The target is the copper resistance protein CopZ from Pseudomonadota: MPTFDVRGMTCGHCVKAVTASIHELDPAARVDVDLAGGVVKVESDRPAEAIANAIVEAGYEARPVS

The starting nanobody, numbered sequentially along its chain: QVQLVESGGGSVQAGGSLRLSCVASGDTDNILWLGWFRQAPGKEREGVAALIELTGRTYYADSVKGRFTVSLDNAKNTVYLQMNSLKPEDTALYYCAAKVLTTTSTSYKTDYDYWGQGTQVTVSA

Computed backbone of the complex, before any changes:
Amino acid sequence: MPTFDVRGMTCGHCVKAVTASIHELDPAARVDVDLAGGVVKVESDRPAEAIANAIVEAGYEARPVS
Amino acid sequence: QVQLVESGGGSVQAGGSLRLSCVASGDTDNILWLGWFRQAPGKEREGVAALIELTGRTYYADSVKGRFTVSLDNAKNTVYLQMNSLKPEDTALYYCAAKVLTTTSTSYKTDYDYWGQGTQVTVSA
């Protein structure tokens, strides 16, 4: 399950924006957000780079971890 | 708590058009997906159309692509389903549904949290 370190995610609206951007890319994706930890886990057939770009398009920094 | 109320169902002849409406009320700020589902007698409930509330991006079942359009009027908290070129096979009870944001968000096809009562659409040959 690819995991992303997401900087700037400070509130529930941020979770909605990140989740919506990933679902726009892959509407079948499972998205697990740990707001306090700044970590997003994504189950998707899409490459990690595409998912990171979706998070960046929502307005946040995203870096794959592991 | 989200309440969903459908309207606009009815009977039409094949080739006709109908527009369904669904008014959402209550705690609507956390809605992630809005969708239309249908169930014909003797069949499983199936997804028809859905949209991402925040972005407006839409998704459709193959059986309705090019004929049905889902849209959202944020000012009225109302989601619409425009149904054109209707076929007898479209006869079903149509439900509006809302999927709210949680810490784990799943596929747009499953796990909708709130459902309307349904509105009947009947298409005659």
């Amino acid at each position: 399950m690819p995991t992303f370190d997401v900087r700037g995610m400070t509130c529930g609206h941020c979770v909605k924006a990140v989740t919506a951007s990933i679902h726009e890319l892959d509407p079948a994706a499972r998205v697990d957000v740990d707001l306090a930890g700044g970590v997003v886990k994504v189950e998707s057939d899409r490459p990690a780079e595409a998912i990171a770009n979706a998070i960046v398009e929502a307005g946040y920094e995203a870096r794959p971890v592991s | 708590q989200v309440q969903l109320v459908e309207s606009g169902g009815g009977s039409v002849q094949a080739g006709g058009s109908l527009r369904l409406s669904c008014v959402a009320s209550g705690d609507t700020d956390n809605i992630l997906w809005l969708g239309w589902f249908r169930q014909a007698p003797g069949k499983e409930r199936e997804g028809v159309a859905a949209l991402i509330e925040l972005t407006g991006r839409t998704y459709y079942a193959d059986s309705v692509k090019g004929r049905f359009t889902v849209s959202l009027d944020n000012a009225k908290n109302t989601v619409y389903l425009q149904m054109n070129s209707l076929k007898p096979e479209d006869t079903a009870l149509y439900y509006c549904a809302a999927k709210v944001l949680t810490t784990t968000s799943t596929s747009y096809k499953t796990d909708y949290d709130y459902w309307g009562q349904g509105t009947q659409v009947t298409v005659s040959a």

Every structure and binding outcome here is computed rather than measured.

We begin with R57→Q/T106→G. The binder's R57, in CDR2, rests against target E24, while its T106, in CDR3, grazes target H23, A29 and R30. Would you call this a gain or a loss for binding? A predicted loss, so the starting design remains the parent. The variant cannot be placed reliably on the target, leaving no contacts to explain why.

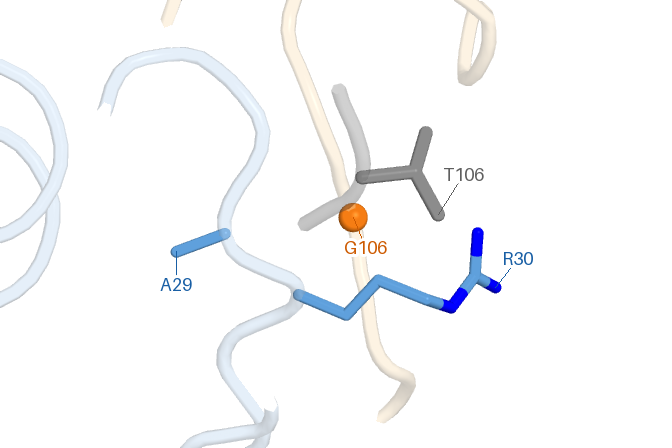
T106→G near target A29 and R30, with the old side chain gray, the new one orange and target residues blue. In every panel, a dashed line is a polar contact in that particular model; some don't hold up in repeat predictions, and the text doesn't count them.

Take T103→E/S107→Q, both in CDR3. T103 forms a backbone-to-backbone hydrogen bond with target V33, and S107 lies against target A28. Is the binder improved? It appears not: predicted binding worsens. No dependable pose emerges, and neither replacement can be blamed alone.

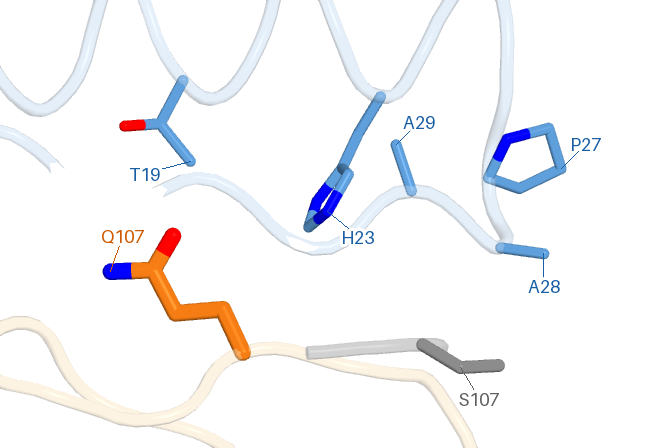
S107→Q, overlaid on the parent's pose, with target T19, H23, P27, A28 and A29.

R57→Q/K99→D removes two positive charges, one beside target E24 and one in CDR3 with no steady partner. How would you sum up the consequence? Reduced binding is predicted, again with an uncertain pose, so the cause stays open.

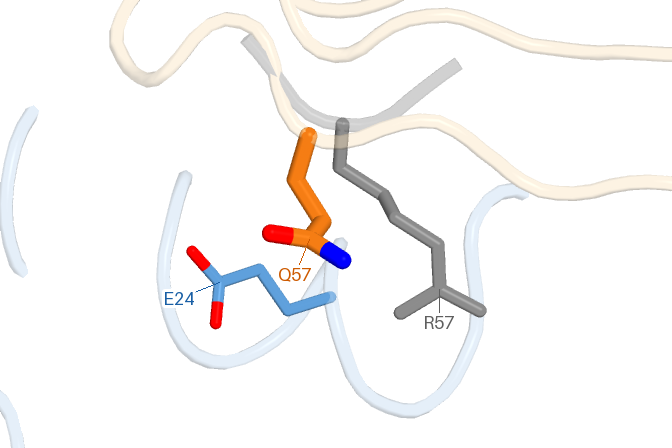
R57→Q beside target E24.

Now consider T106→G/S107→Q, changing the threonine that brushes target H23, A29 and R30 and the serine against target A28. Is complex formation favoured or disfavoured? Favoured, in the prediction, and this becomes the parent.

The pose shifts. G106 makes a backbone hydrogen bond with target L35, and Q107 packs against and hydrogen-bonds to target D34. The binder's Y108 reaches target G12, and its W33 trades a hydrogen bond to target H23 for one to the backbone of target P27. Glycine's flexibility and glutamine's reach may work together to reseat CDR3, since each has lost with a different partner.

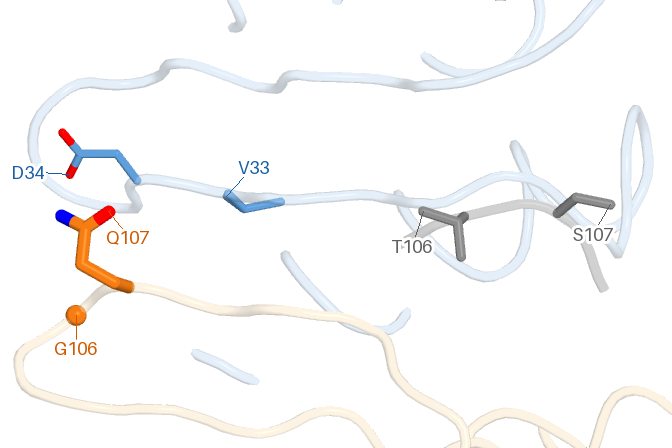
T106→G/S107→Q, with the two binders superimposed, near target V33 and D34.

In T55→I/G106→D, the CDR2 threonine being replaced hydrogen-bonds to target E24, and the glycine pairs with the backbone of target L35. Any binding benefit? None; it is a large predicted liability, with no reliable pose. Isoleucine lacks the bonding hydroxyl, and aspartate may not fit where glycine does.

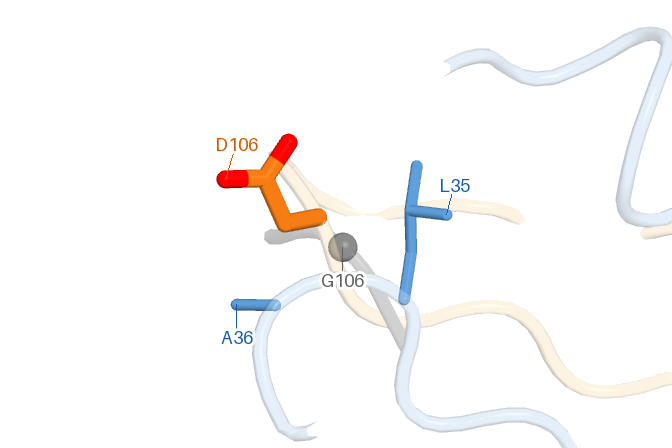
G106→D near target L35 and A36.

This round brings K99→D/Y112→F in CDR3. K99 only skims target H23, and Y112 has no steady contact. Would you expect a stronger or weaker binder? Much stronger, by prediction, and both replacements are carried forward.

D99 hydrogen-bonds to target H23 and forms a salt bridge with target R30. That arginine also gains a hydrogen bond with the binder's T110 and a faint touch from its F112. An acid plausibly holds the arginine where lysine would repel it, though the two replacements are not separated here. K99→D was part of a loss before the pose shifted, so context probably matters.

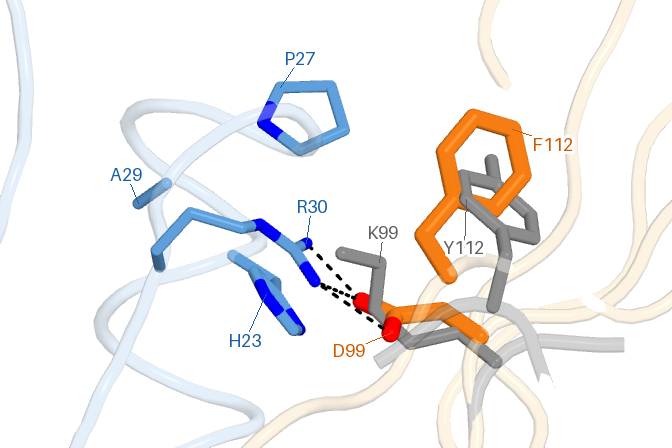
K99→D/Y112→F with target H23, P27, A29 and R30.

G106→Y/D111→W puts large rings in place of the glycine bonded to target L35 and an aspartate at the fringe of target R30. Gain or loss, in your view? Seemingly a heavy loss in predicted binding, without a trustworthy pose. Both rounds that remove G106 fare badly, suggesting a need for smallness or flexibility, although neither isolates it.

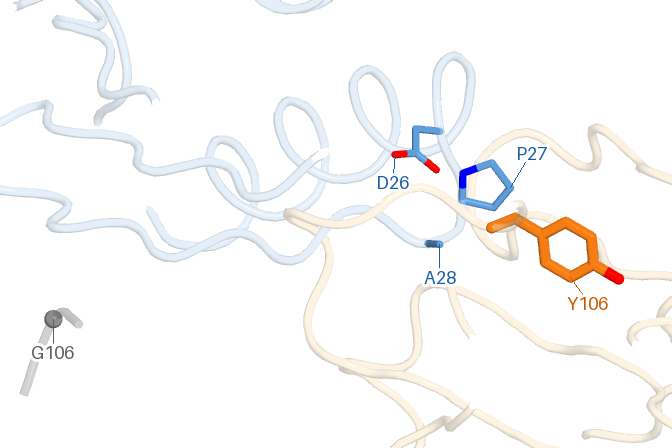
G106→Y, overlaid on the parent's pose, with target D26, P27 and A28.

With R57→A/D99→K, we shorten the arginine lying on target E24 and reverse the charge facing target H23 and R30. Does that improve the binder? Apparently not: modelled binding is far worse. A57 still touches target E24, but K99 loses the salt bridge and scarcely reaches target H23. The binder's Y59 also loses its bond to that histidine's backbone. F112 is still present, which points toward D99 as the likelier source of the earlier gain.

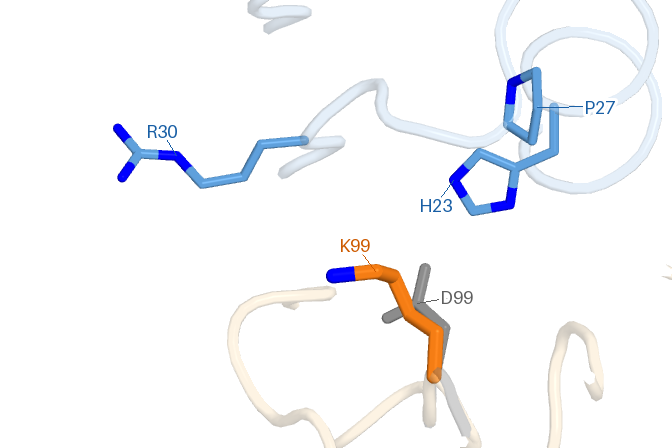
D99→K with target H23, P27 and R30.

Consider Y108→I/T110→S. Y108 nestles against target G12, V15 and L35 and pairs with the backbone of target V33. T110 hydrogen-bonds to target R30 and V31, and packs against that valine. What is the consequence for binding? A steep predicted reduction.

Both positions keep their bonds to the target backbone, but I108 loses target G12, and S110 loses the bond to target R30 and the valine packing. The binder's G106 and Q107 lose hydrogen bonds too, so the larger side chains probably brace this whole stretch.

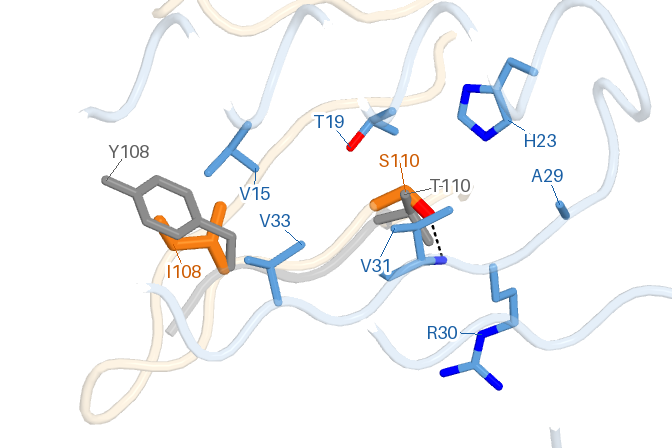
Y108→I/T110→S among target residues including V15, R30, V31 and V33.

Next is Y59→L/L101→Y. Y59, in CDR2, bonds to the backbone of target H23 and E24 and leans on target E24 and P27. L101, in CDR3, covers V15 and K16 of the target helix. Does this favour or disfavour the complex? It is strongly disfavoured in the prediction, and the pose is unresolved. Lost hydroxyl bonds or crowding at the helix could be responsible.

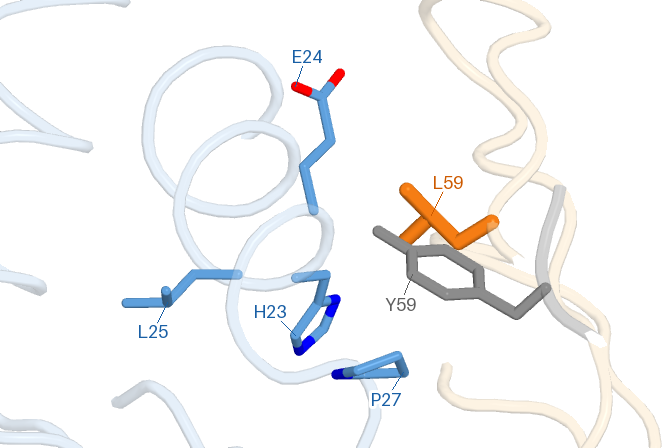
Y59→L with target H23, E24, L25 and P27.

L32→H/Y108→K replaces the CDR1 leucine lying on target T19 and H23 and the tyrosine against target G12, V15 and L35. Is there any benefit? No, a severe liability is predicted. There is no convincing pose to inspect, but polar or charged groups likely substitute poorly for these packing surfaces.

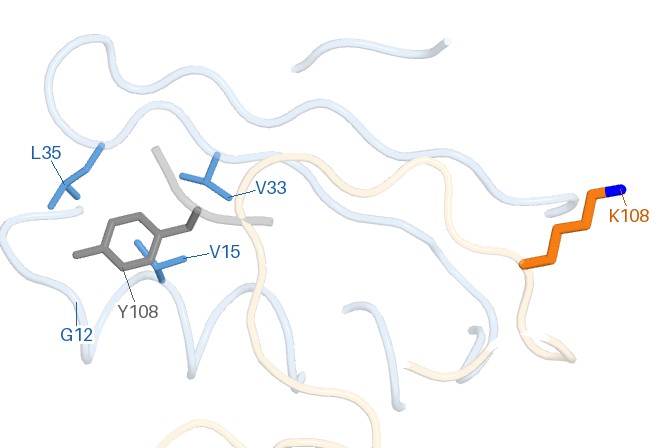
Y108→K, overlaid on the parent's pose, with target G12, V15, V33 and L35.

Suppose we make R57→Q/T103→E. R57 still rests on target E24, while T103 has no steady contact in the present pose. Is the result stronger or weaker? Stronger, as computed, and it becomes the parent.

Q57 keeps the packing and adds a hydrogen bond to the backbone of target E24, while E103 finds no lasting partner. The new bond is a plausible cause, but E103 could contribute indirectly. Both replacements appeared in losing pairs on the starting design, so a loss need not rule out its ingredients.

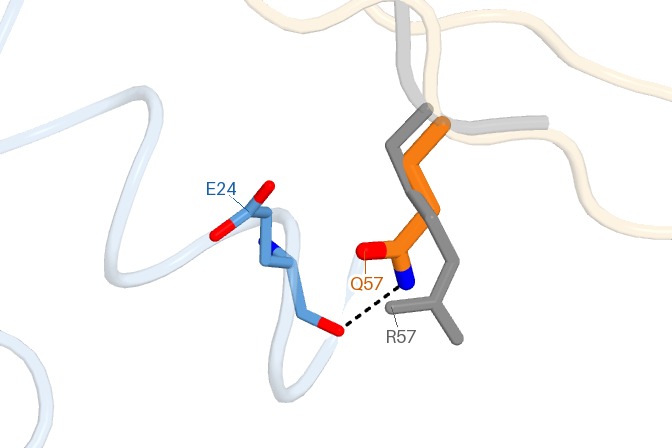
R57→Q next to target E24.

L32→P/D111→Y changes the leucine on target T19 and H23 and the aspartate that grazes target R30. Would you judge it a gain or a loss? A large loss in predicted binding. The pose is uncertain, though proline may distort CDR1, and tyrosine removes a negative charge near the target's arginine.

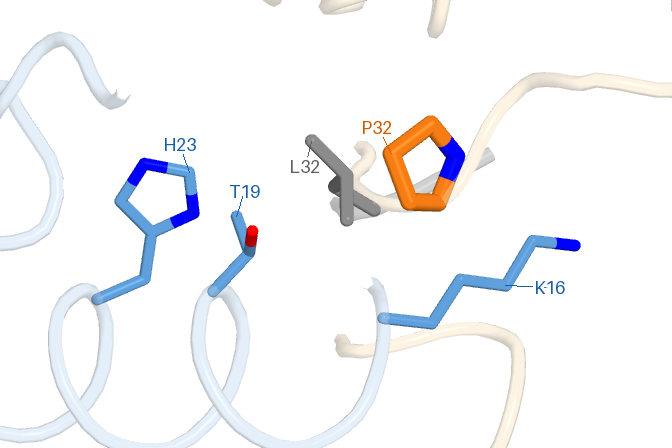
L32→P with target K16, T19 and H23.

Turn to D29→T/D99→R. D29, in CDR1, bonds through its backbone to target K16, and D99 holds the salt bridge to target R30. Is the binder any better? It seems not; expected binding declines.

T29 keeps the backbone bond. R99 puts a positive charge beside target R30, but also packs against it and bonds to the backbone of target P27, A28 and A29. These contacts, and a new salt bridge from the binder's D113 to target R30, may partly offset the repulsion.

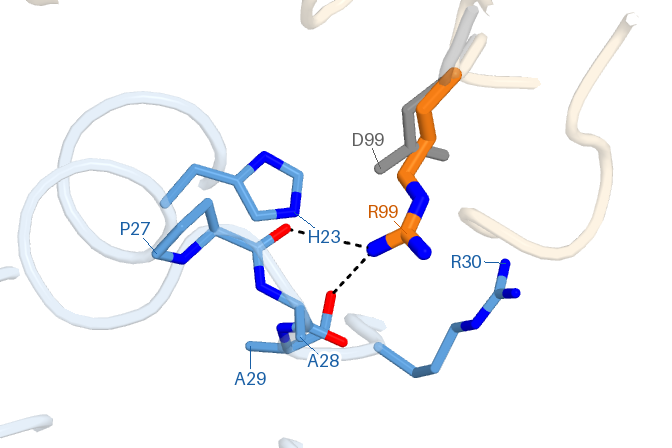
D99→R with target H23, P27, A28, A29 and R30.

L32→Y/Y59→F enlarges the residue on target T19 and H23 and strips the hydroxyl from the tyrosine bonded to the backbone of target H23 and E24. How would you summarise the effect? Sharply reduced binding is predicted, with no settled pose. Every round changing L32 or Y59 has fared badly, consistent with a snug leucine site and a useful hydroxyl, though neither is changed alone.

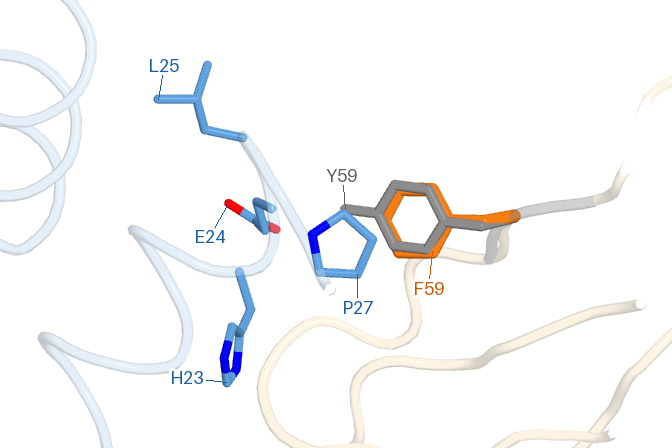
Y59→F, overlaid on the parent's pose, with target H23, E24, L25 and P27.

D29→E/D99→Q lengthens the residue whose backbone meets target K16 and neutralises the partner of target R30. Is association favoured or disfavoured? Heavily disfavoured, as modelled. E29 preserves the backbone bond, but Q99 merely brushes target H23, A29 and R30, and the binder's T110 loses its bond to that arginine. Polarity without negative charge appears insufficient.

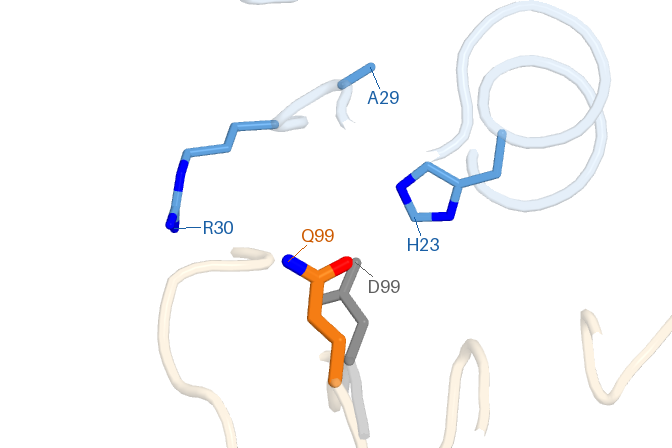
D99→Q with target H23, A29 and R30.

D99→Q/Q107→R replaces the acid paired with target R30 and the glutamine resting on target D34. Any benefit to binding here? None; the predicted cost is large. R107 keeps that packing and forms a salt bridge with target D32, but sits near the like charge of target K41. Target R30 loses both its salt bridge and its bond to the binder's T110, and the new ion pair apparently cannot compensate.

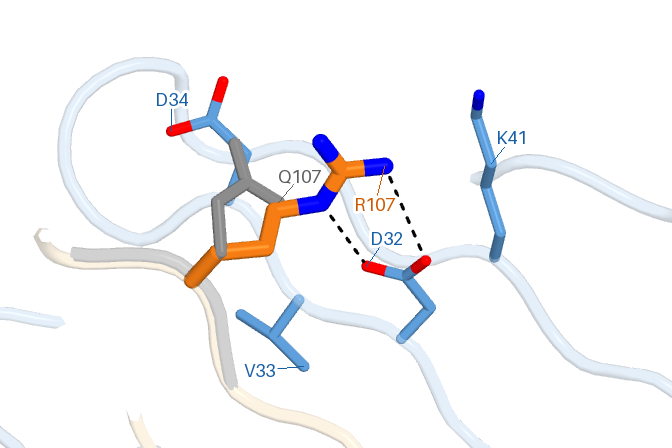
Q107→R with target D32, V33, D34 and K41.

The best design carries R57→Q/K99→D/T103→E/T106→G/S107→Q/Y112→F and is predicted to bind far better than the start, with a confidently modelled interface: QVQLVESGGGSVQAGGSLRLSCVASGDTDNILWLGWFRQAPGKEREGVAALIELTGQTYYADSVKGRFTVSLDNAKNTVYLQMNSLKPEDTALYYCAADVLTETSGQYKTDFDYWGQGTQVTVSA

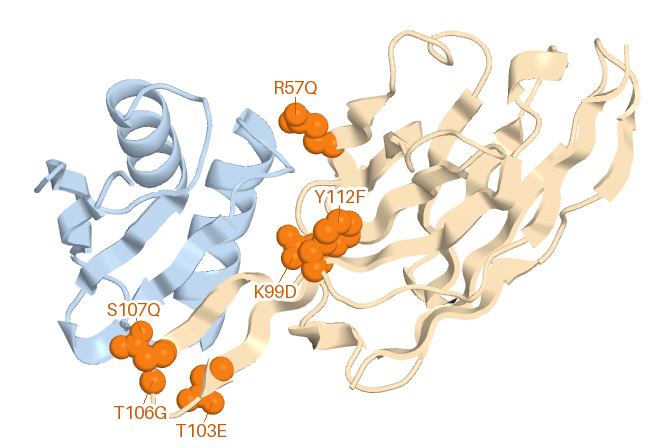
The whole final complex, with the target pale blue, the binder pale orange and side chains that differ from the start as orange spheres.

So what does CopZ want from a binder? Along the target strand from R30 to D34, the predictions favour an acid at binder position 99 and threonine at 110, both engaging target R30. They favour backbone pairing of binder T110, Y108 and G106 with target V31, V33 and L35 respectively, with the tyrosine ring against target G12 and V15, and a neutral glutamine at binder position 107 beside target D34.

Along the target helix, they favour leucines at binder positions 32 and 101 for packing, and hydrogen-bonding side chains at 55, 57 and 59 around target H23 and E24. The binder's W33, I52 and L54 also pack here, and its E53 pairs with target K16, but these four are untested.

The predictions argue against a neutral or positive residue at binder position 99, bulk or charge at 106, smaller side chains at 108 and 110, replacing L32, and removing the hydroxyls at 55 and 59. Because every replacement comes in a pair, each preference is an inference, and it may hold only in this pose.